The target is a bacterial NIPSNAP family protein.

Target sequence: MIYEMRTYDVKPGLLAAYLKLFNDVGMPERKPYNNLVGFWFTEFGPLNQVIHIWKWDSLDQRTLLRAELMQNPKWTNNFLPLAMPMLNKMTSVILNPAQFSPLQ

Starting minibinder sequence: MSDEDLEALSDEELLEAAAAVFRELAEMFGISAETVADIIEALRRTMEEGEDADEWRRYIREAYEAFAELVEERRR

A model of the two together, with the target as the first chain:
Amino acid sequence: MIYEMRTYDVKPGLLAAYLKLFNDVGMPERKPYNNLVGFWFTEFGPLNQVIHIWKWDSLDQRTLLRAELMQNPKWTNNFLPLAMPMLNKMTSVILNPAQFSPLQ
Amino acid sequence: MSDEDLEALSDEELLEAAAAVFRELAEMFGISAETVADIIEALRRTMEEGEDADEWRRYIREAYEAFAELVEERRR
Repeated sequence: MIYEMRTYDVKPGLLAAYLKLFNDVGMPERKPYNNLVGFWFTEFGPLNQVIHIWKWDSLDQRTLLRAELMQNPKWTNNFLPLAMPMLNKMTSVILNPAQFSPLQ
Repeated sequence: MSDEDLEALSDEELLEAAAAVFRELAEMFGISAETVADIIEALRRTMEEGEDADEWRRYIREAYEAFAELVEERRR
């Protein structure tokens, strides 16, 4: 397994709206992939961030399944156009589990 | 609405303008009325609790402009 950690800086004042939008509009389209590890938002430290981790069998699988997602009109035409204006910055990193990690 | 017009709005008027455009888009997309109402209420609550009014206004204005462009595009 590989893991992808995505960190989004949400525009100040829009965090609650973004979380509701993702919950009600975005997640139903992500749910069939069954690969969300966790979705968090910050309370202390850097404010107005969401951090979410997704598991993938491989980078090749990630490429294939994200291409499918980007062909889903509920994702590309409904979710993304409403979500993207709420964000300032997005980052993504690919993670490999350490030997002692409970998630392998 | 022009950048100059948006800058002249009060915080409440700016929020209402952004919420109106967001509501129109969300309803065009068939998003449930409950979801739309919850999102607009979340926007209002964060305005009332806002820490930096100038930064908040800039970001709401940017969101309004993005949503307004999409409404115009969809109605073509």

None of these binders has been made or tested; their structures and the effects on binding are all computed predictions.

The first variant, F29R/L43M/F67Y, is far more likely to bind than the starting design, by the model. The binder's Phe29 lies against target Asn77, Asn78 and Leu82. Arg29 instead hydrogen-bonds to the backbone of Asn77, forms a backbone hydrogen bond with Asn78 and reaches target Pro81. Tyr67 keeps the old ring's contacts with target Leu82 and Pro85 and adds a hydrogen bond to the Leu82 backbone, while Met43 touches target Leu14 and Ala17 as leucine does. The new hydrogen bonds are a plausible source of the gain, but no single swap can be credited. This variant becomes the reference, the design on which further swaps are made and judged.

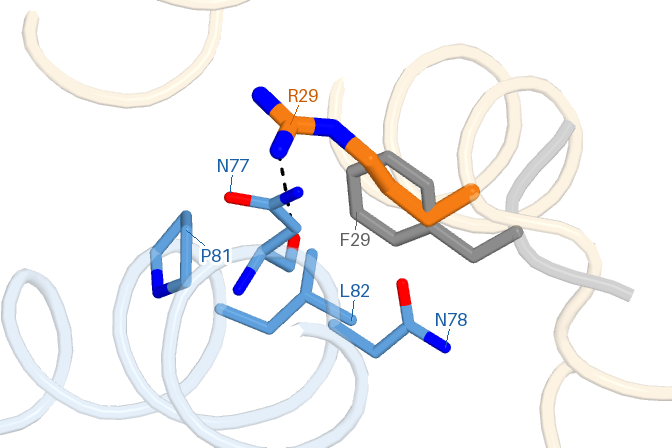
F29R beside target Asn77, Asn78, Pro81 and Leu82, with the old side chain in gray, the new one in orange and the target's residues in blue. Each close-up shows one of several predicted models, with close polar atoms joined by dashes; the text goes by what most predictions agree on, which may be fewer bonds.

I31V/A37D is predicted to stabilize the complex. In a binder loop, Ile31 touches target Val25 and Leu82, and the shorter valine keeps only Val25. Position 37, in the binder's third helix, has no lasting contact with the target as either alanine or aspartate. The contacts do not explain this gain. Both swaps join the reference.

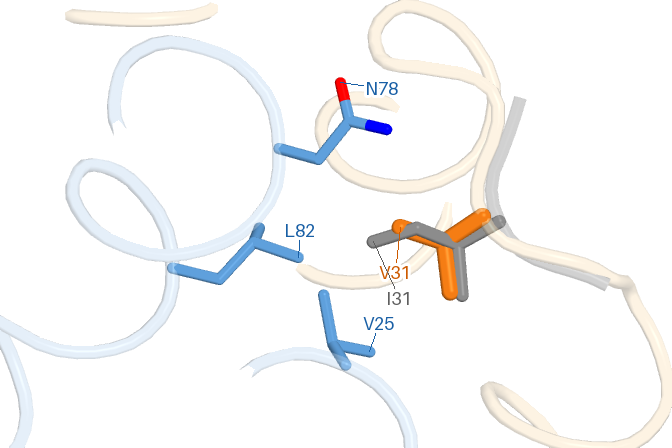
I31V with target Val25, Asn78 and Leu82.

With R29Q/M43T, the model finds the binder less likely to bind. Gln29 preserves the hydrogen bonds to target Asn77 and Asn78 but gives up the contact with Pro81. Thr43, short and branched, still meets target Leu14 but not Ala17, and the binder's neighboring Ala42 loses Ala17 too. Thinner packing may outweigh a new hydrogen bond from binder Arg74 to the Asn77 backbone. The reference stays as it is.

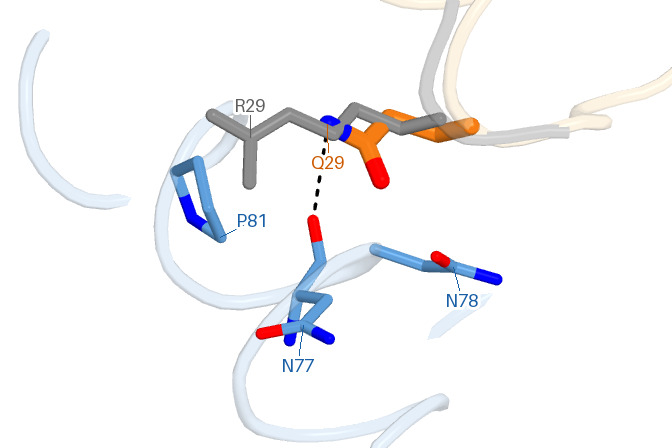
R29Q with target Asn77, Asn78 and Pro81.

R29F/V31L is predicted to destabilize the complex. Back at position 29, phenylalanine spreads over target Asn77, Asn78, Pro81 and Leu82, and Leu31 reaches target Leu82 as well as Val25. The packing is broader, yet the hydrogen bonds seen with Arg29 are gone. This suggests that extra nonpolar contact is a poor substitute for polar partners at the target's asparagines. Neither swap is kept.

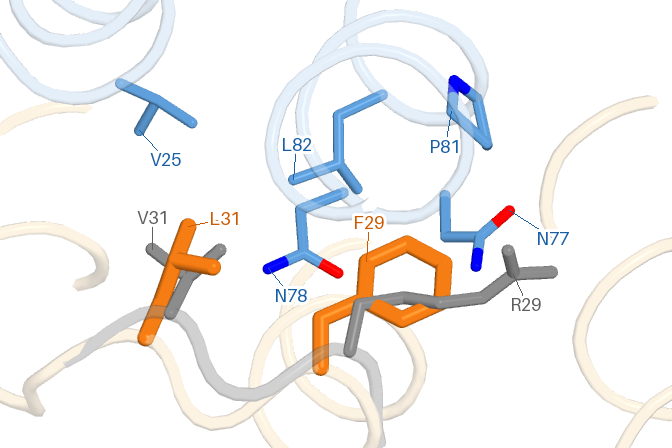
R29F and V31L among target Val25, Asn77, Asn78, Pro81 and Leu82.

The variant W56T/L70V is far less likely to bind, by the model, and is dropped. Both positions lie in the binder's fourth helix, where Trp56 grazes target Pro12 and Gly13 and Leu70 rests on target Pro81. The variant cannot be placed on the target with confidence, so there are no new contacts to read. Removing a large tryptophan may weaken the binder's own fold, and both threonine and valine branch close to the backbone, which helices tend to disfavor.

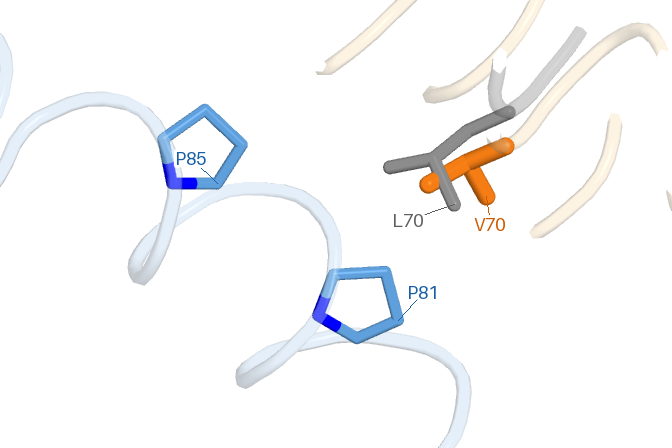
L70V with target Pro81 and Pro85.

For A26V/L70M, the prediction is a strongly destabilized complex. In the reference, the binder's Ala26 sits against target Leu82 and its Leu70 against target Pro81; the variant has no reliable bound arrangement. Position 26 may have room for little more than a methyl group, although the flexible methionine could also be responsible. The reference is unchanged.

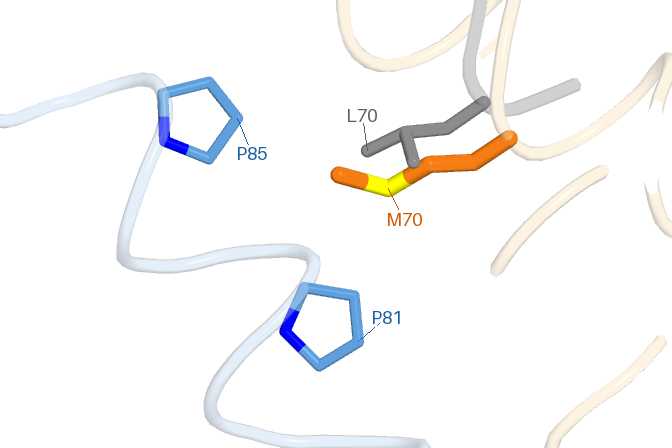
L70M with target Pro81 and Pro85.

T46Y/E55S makes binding less likely in the model. The binder's Thr46 touches target Gly13, and tyrosine extends that contact to Pro12. Meanwhile, shortening Glu55 to serine removes its faint contact with the same proline. These small shifts do not clearly account for the loss, but they show that covering more of the target need not help. The variant is set aside.

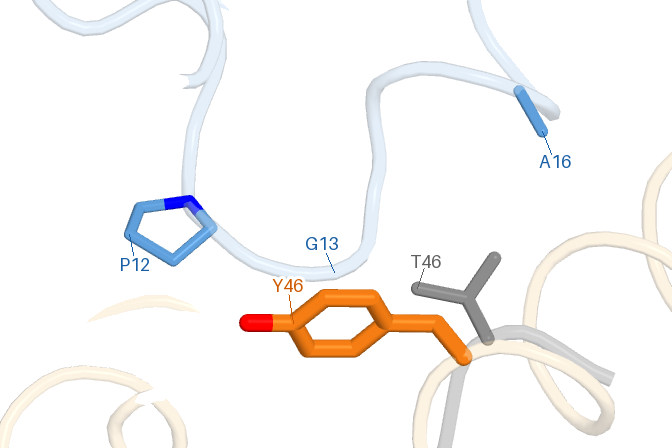
T46Y beside target Pro12, Gly13 and Ala16.

A26Y/E55I is predicted to destabilize the complex greatly, and it is not kept. The binder's Ala26 contacts target Leu82 and its Glu55 only brushes target Pro12, but after the swaps the model finds no convincing placement. As with A26V, a larger residue at position 26 accompanies a large loss. Crowding would fit both results, though each variant carries a second swap.

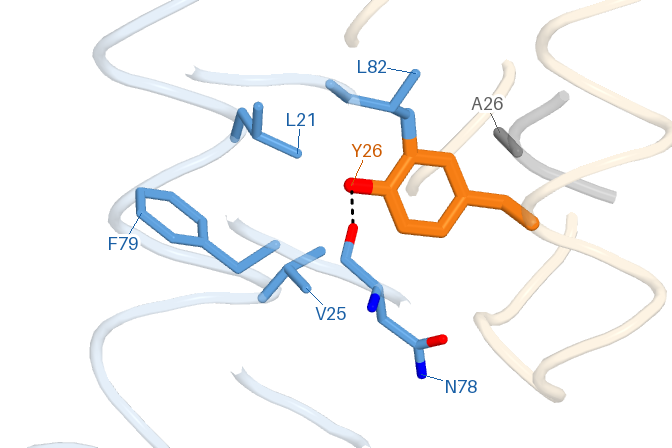
A26Y among target Leu21, Val25, Asn78, Phe79 and Leu82.

D38L/E62S leaves the binder much less likely to bind, by the model. The binder's Asp38 forms a salt bridge with target Lys20, despite lying near the like charge of target Asp24, and its Glu62 lightly touches target Lys11 and Asn88. The variant gives no trustworthy pose. Both swaps remove a negative charge near a target lysine, so lost charge pairing is a reasonable inference. The reference keeps both acids.

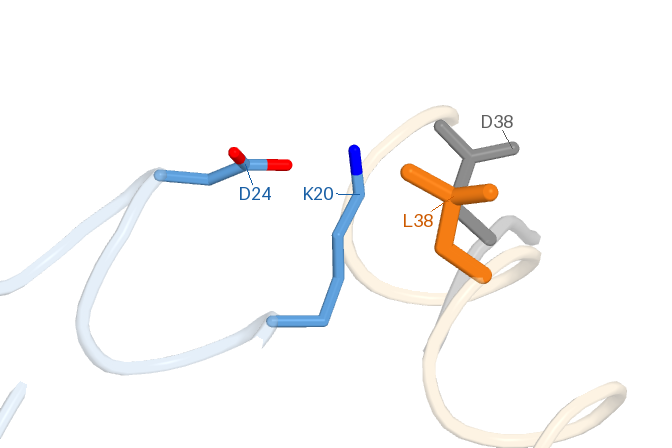
D38L, with the variant laid onto the earlier design's pose, beside target Lys20 and Asp24.

For A42L/L70Q, the prediction is a more stable complex. The binder's Ala42 touches target Ala16 and Ala17; leucine keeps both and reaches Lys20, whose long hydrocarbon stem can serve as a packing surface. Gln70 stays on target Pro81, as Leu70 does, and adds a hydrogen bond to its backbone. Elsewhere, binder Val31 gains contact with target Leu82, while binder Arg29 loses its hydrogen bond to Asn77 in this structure. Either swap could supply the gain, and both enter the reference.

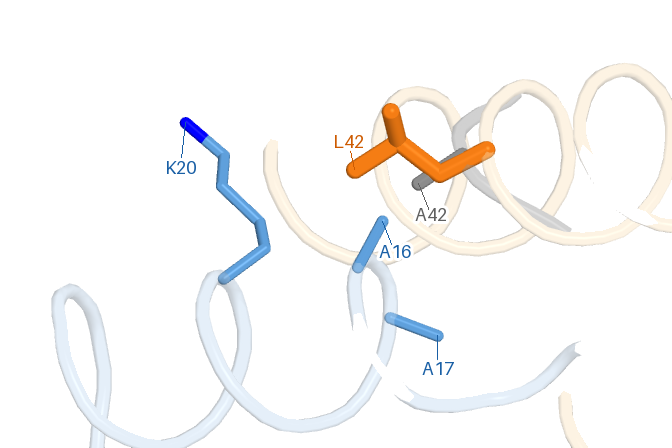
A42L with target Ala16, Ala17 and Lys20.

T46A/Y59S is more likely to bind, by the model, and becomes the reference. Ala46 still touches target Gly13 but lacks threonine's hydrogen bond to its backbone. The binder's Tyr59 lies across target Lys11, Pro12 and Asn88, whereas serine touches Lys11 and Leu14 and hydrogen-bonds to the Pro12 backbone. Nearby, binder Glu55 settles onto Pro12 and binder Glu62 forms a salt bridge with Lys11. Smaller side chains may let the binder sit more snugly against this target loop, even though its Ile39 and Ile60 lose some packing.

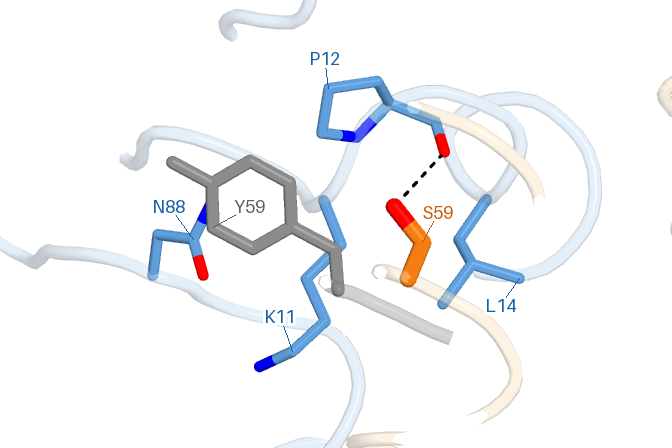
Y59S among target Lys11, Pro12, Leu14 and Asn88.

A19G/I39V/I60L leaves the predicted stability of the complex about the same. The binder's Ile39 touches target Lys20 and Leu21, and valine keeps Lys20 while trading Leu21 for Ala17. Binder position 19 has no persistent target contact before or after, and position 60 only skims target Leu14 either way. One nonpolar contact seems to replace another, and the reference is retained.

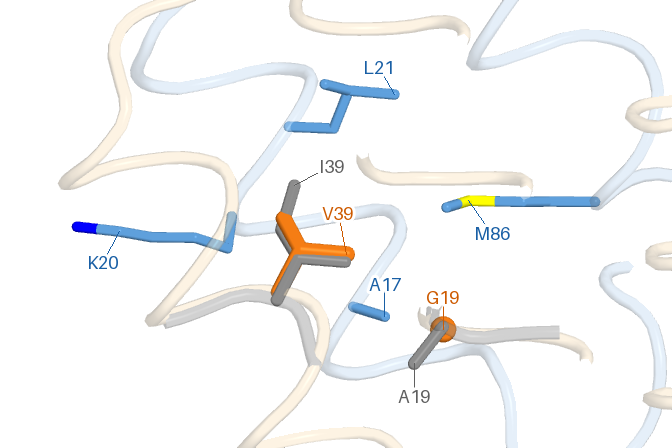
I39V and A19G, shown with target Ala17, Lys20, Leu21 and Met86.

I39F/S59A is predicted to destabilize the complex sharply. Phe39 meets target Ala17 and Met86 instead of Lys20 and Leu21. Ala59 touches target Lys11 and Pro12 but loses Leu14 and, having no hydroxyl, the hydrogen bond to the Pro12 backbone. The binder's Met43 also loses its packing against Ala17, as does its Glu62 against Lys11. An oversized ring, a missing hydrogen bond or both may be unsettling the fit. The variant is discarded.

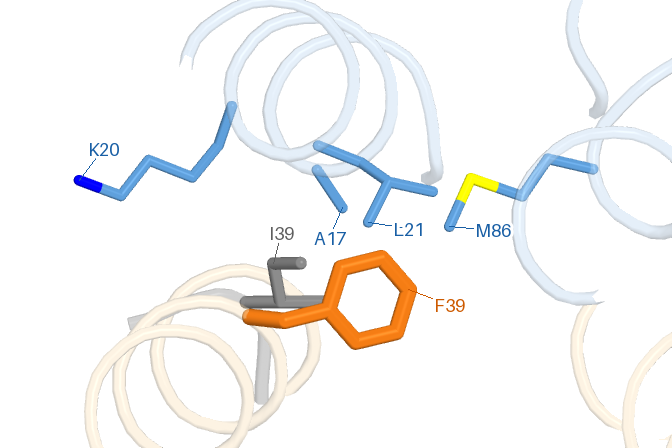
I39F with target Ala17, Lys20, Leu21 and Met86.

With F22H/E55S/E62L, binding becomes far less likely in the model. The binder's Phe22 presses against target Leu82 and Met86, a nonpolar pair that the smaller, more polar histidine hardly reaches. Leu62 still touches target Lys11 but cannot form the salt bridge, and Ser55 keeps the contact with target Pro12. Binder Arg29 also loses its backbone hydrogen bond with target Asn78, which binder Val31 now touches. Weaker hydrophobic packing and lost charge pairing are both plausible causes. None of the swaps is carried forward.

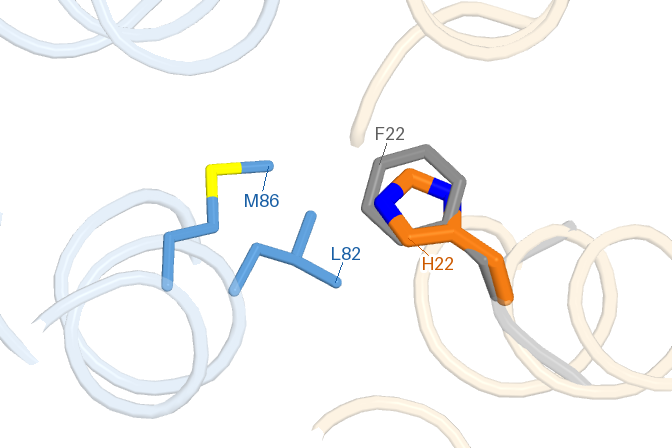
F22H beside target Leu82 and Met86.

The variant I39V/V71I is about as likely to bind as the reference, by the model. Val39 again exchanges target Leu21 for Ala17 while holding Lys20, and binder position 71 makes no steady contact as valine or isoleucine. Taken with the earlier I39V variant, this suggests that position 39 tolerates a slightly smaller branched side chain. The reference does not change.

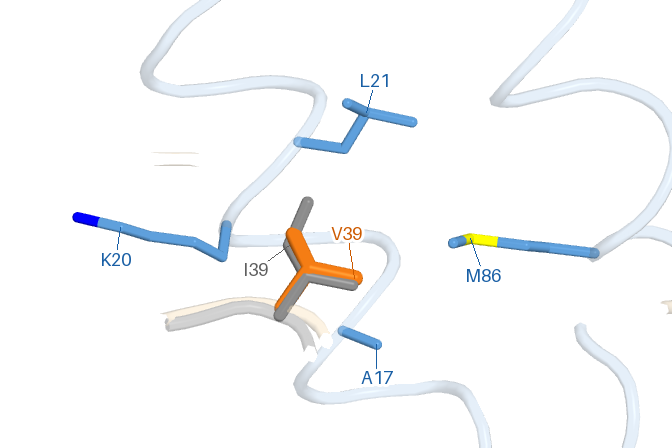
I39V with target Ala17, Lys20, Leu21 and Met86.

F22Y/R29Q/M43Y is predicted to destabilize the complex and is not adopted. Tyr22 keeps the contacts with target Leu82 and Met86, and Tyr43 those with target Leu14 and Ala17. Gln29 makes the same hydrogen bonds to target Asn77 and Asn78 that Arg29 makes in the current reference, and it still touches Pro81. The contacts therefore leave the loss unexplained, though placing hydroxyl groups against nonpolar surfaces may carry a cost.

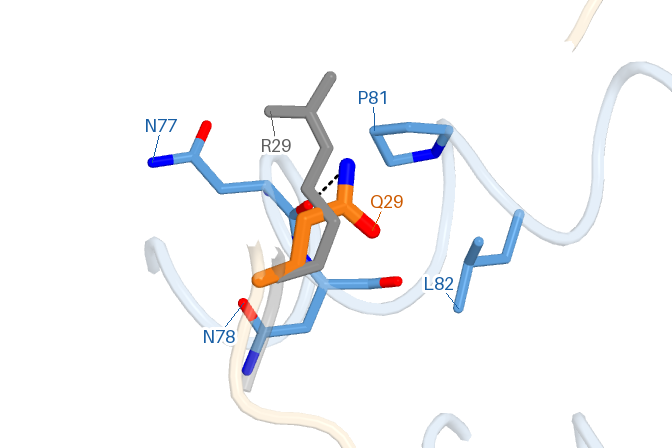
R29Q with target Asn77, Asn78, Pro81 and Leu82.

The best design overall is the reference established by T46A/Y59S. It carries F29R/I31V/A37D/A42L/L43M/T46A/Y59S/F67Y/L70Q, has a confidently predicted interface and is, by the model, far more likely to bind than the starting design.

Final sequence: MSDEDLEALSDEELLEAAAAVFRELAEMRGVSAETVDDIIELMRRAMEEGEDADEWRRSIREAYEAYAEQVEERRR

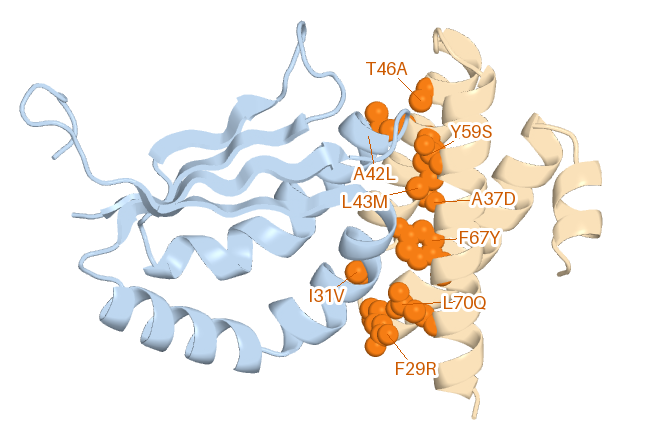
The whole final complex, with the target in pale blue, the binder in pale orange and the side chains that differ from the start as orange spheres.

The predictions favor a binder that covers the target's nonpolar surface and offers hydrogen bonds to the exposed backbone around it. On the binder, Phe22, Leu25, a small Ala26 and Tyr67 gather around target Leu82, with Val31 on target Val25 and Ala66 on target Pro85. Medium-sized nonpolar side chains at binder positions 39 (isoleucine or valine), 42 (leucine) and 43 (methionine) cover the target from Leu14 to Leu21. The binder's Arg29, Ser59, Tyr67 and Gln70 bond to the target backbone at Asn77, Pro12, Leu82 and Pro81, respectively, and its Thr35 bonds to target Asp24. Acids at binder positions 38 and 62 pair with target Lys20 and Lys11, and small residues at 46 and 59 suit the target loop around Pro12 and Gly13.

Because every variant combines swaps, the preference at any one position remains an inference. With that caution, the predictions argue against enlarging binder position 26, placing aromatic rings at 39, 43 or 46, and making Phe22 more polar. They also disfavor replacing Arg29, removing the acids that face the target's lysines, or putting short, branched residues at binder positions 43, 56 and 70.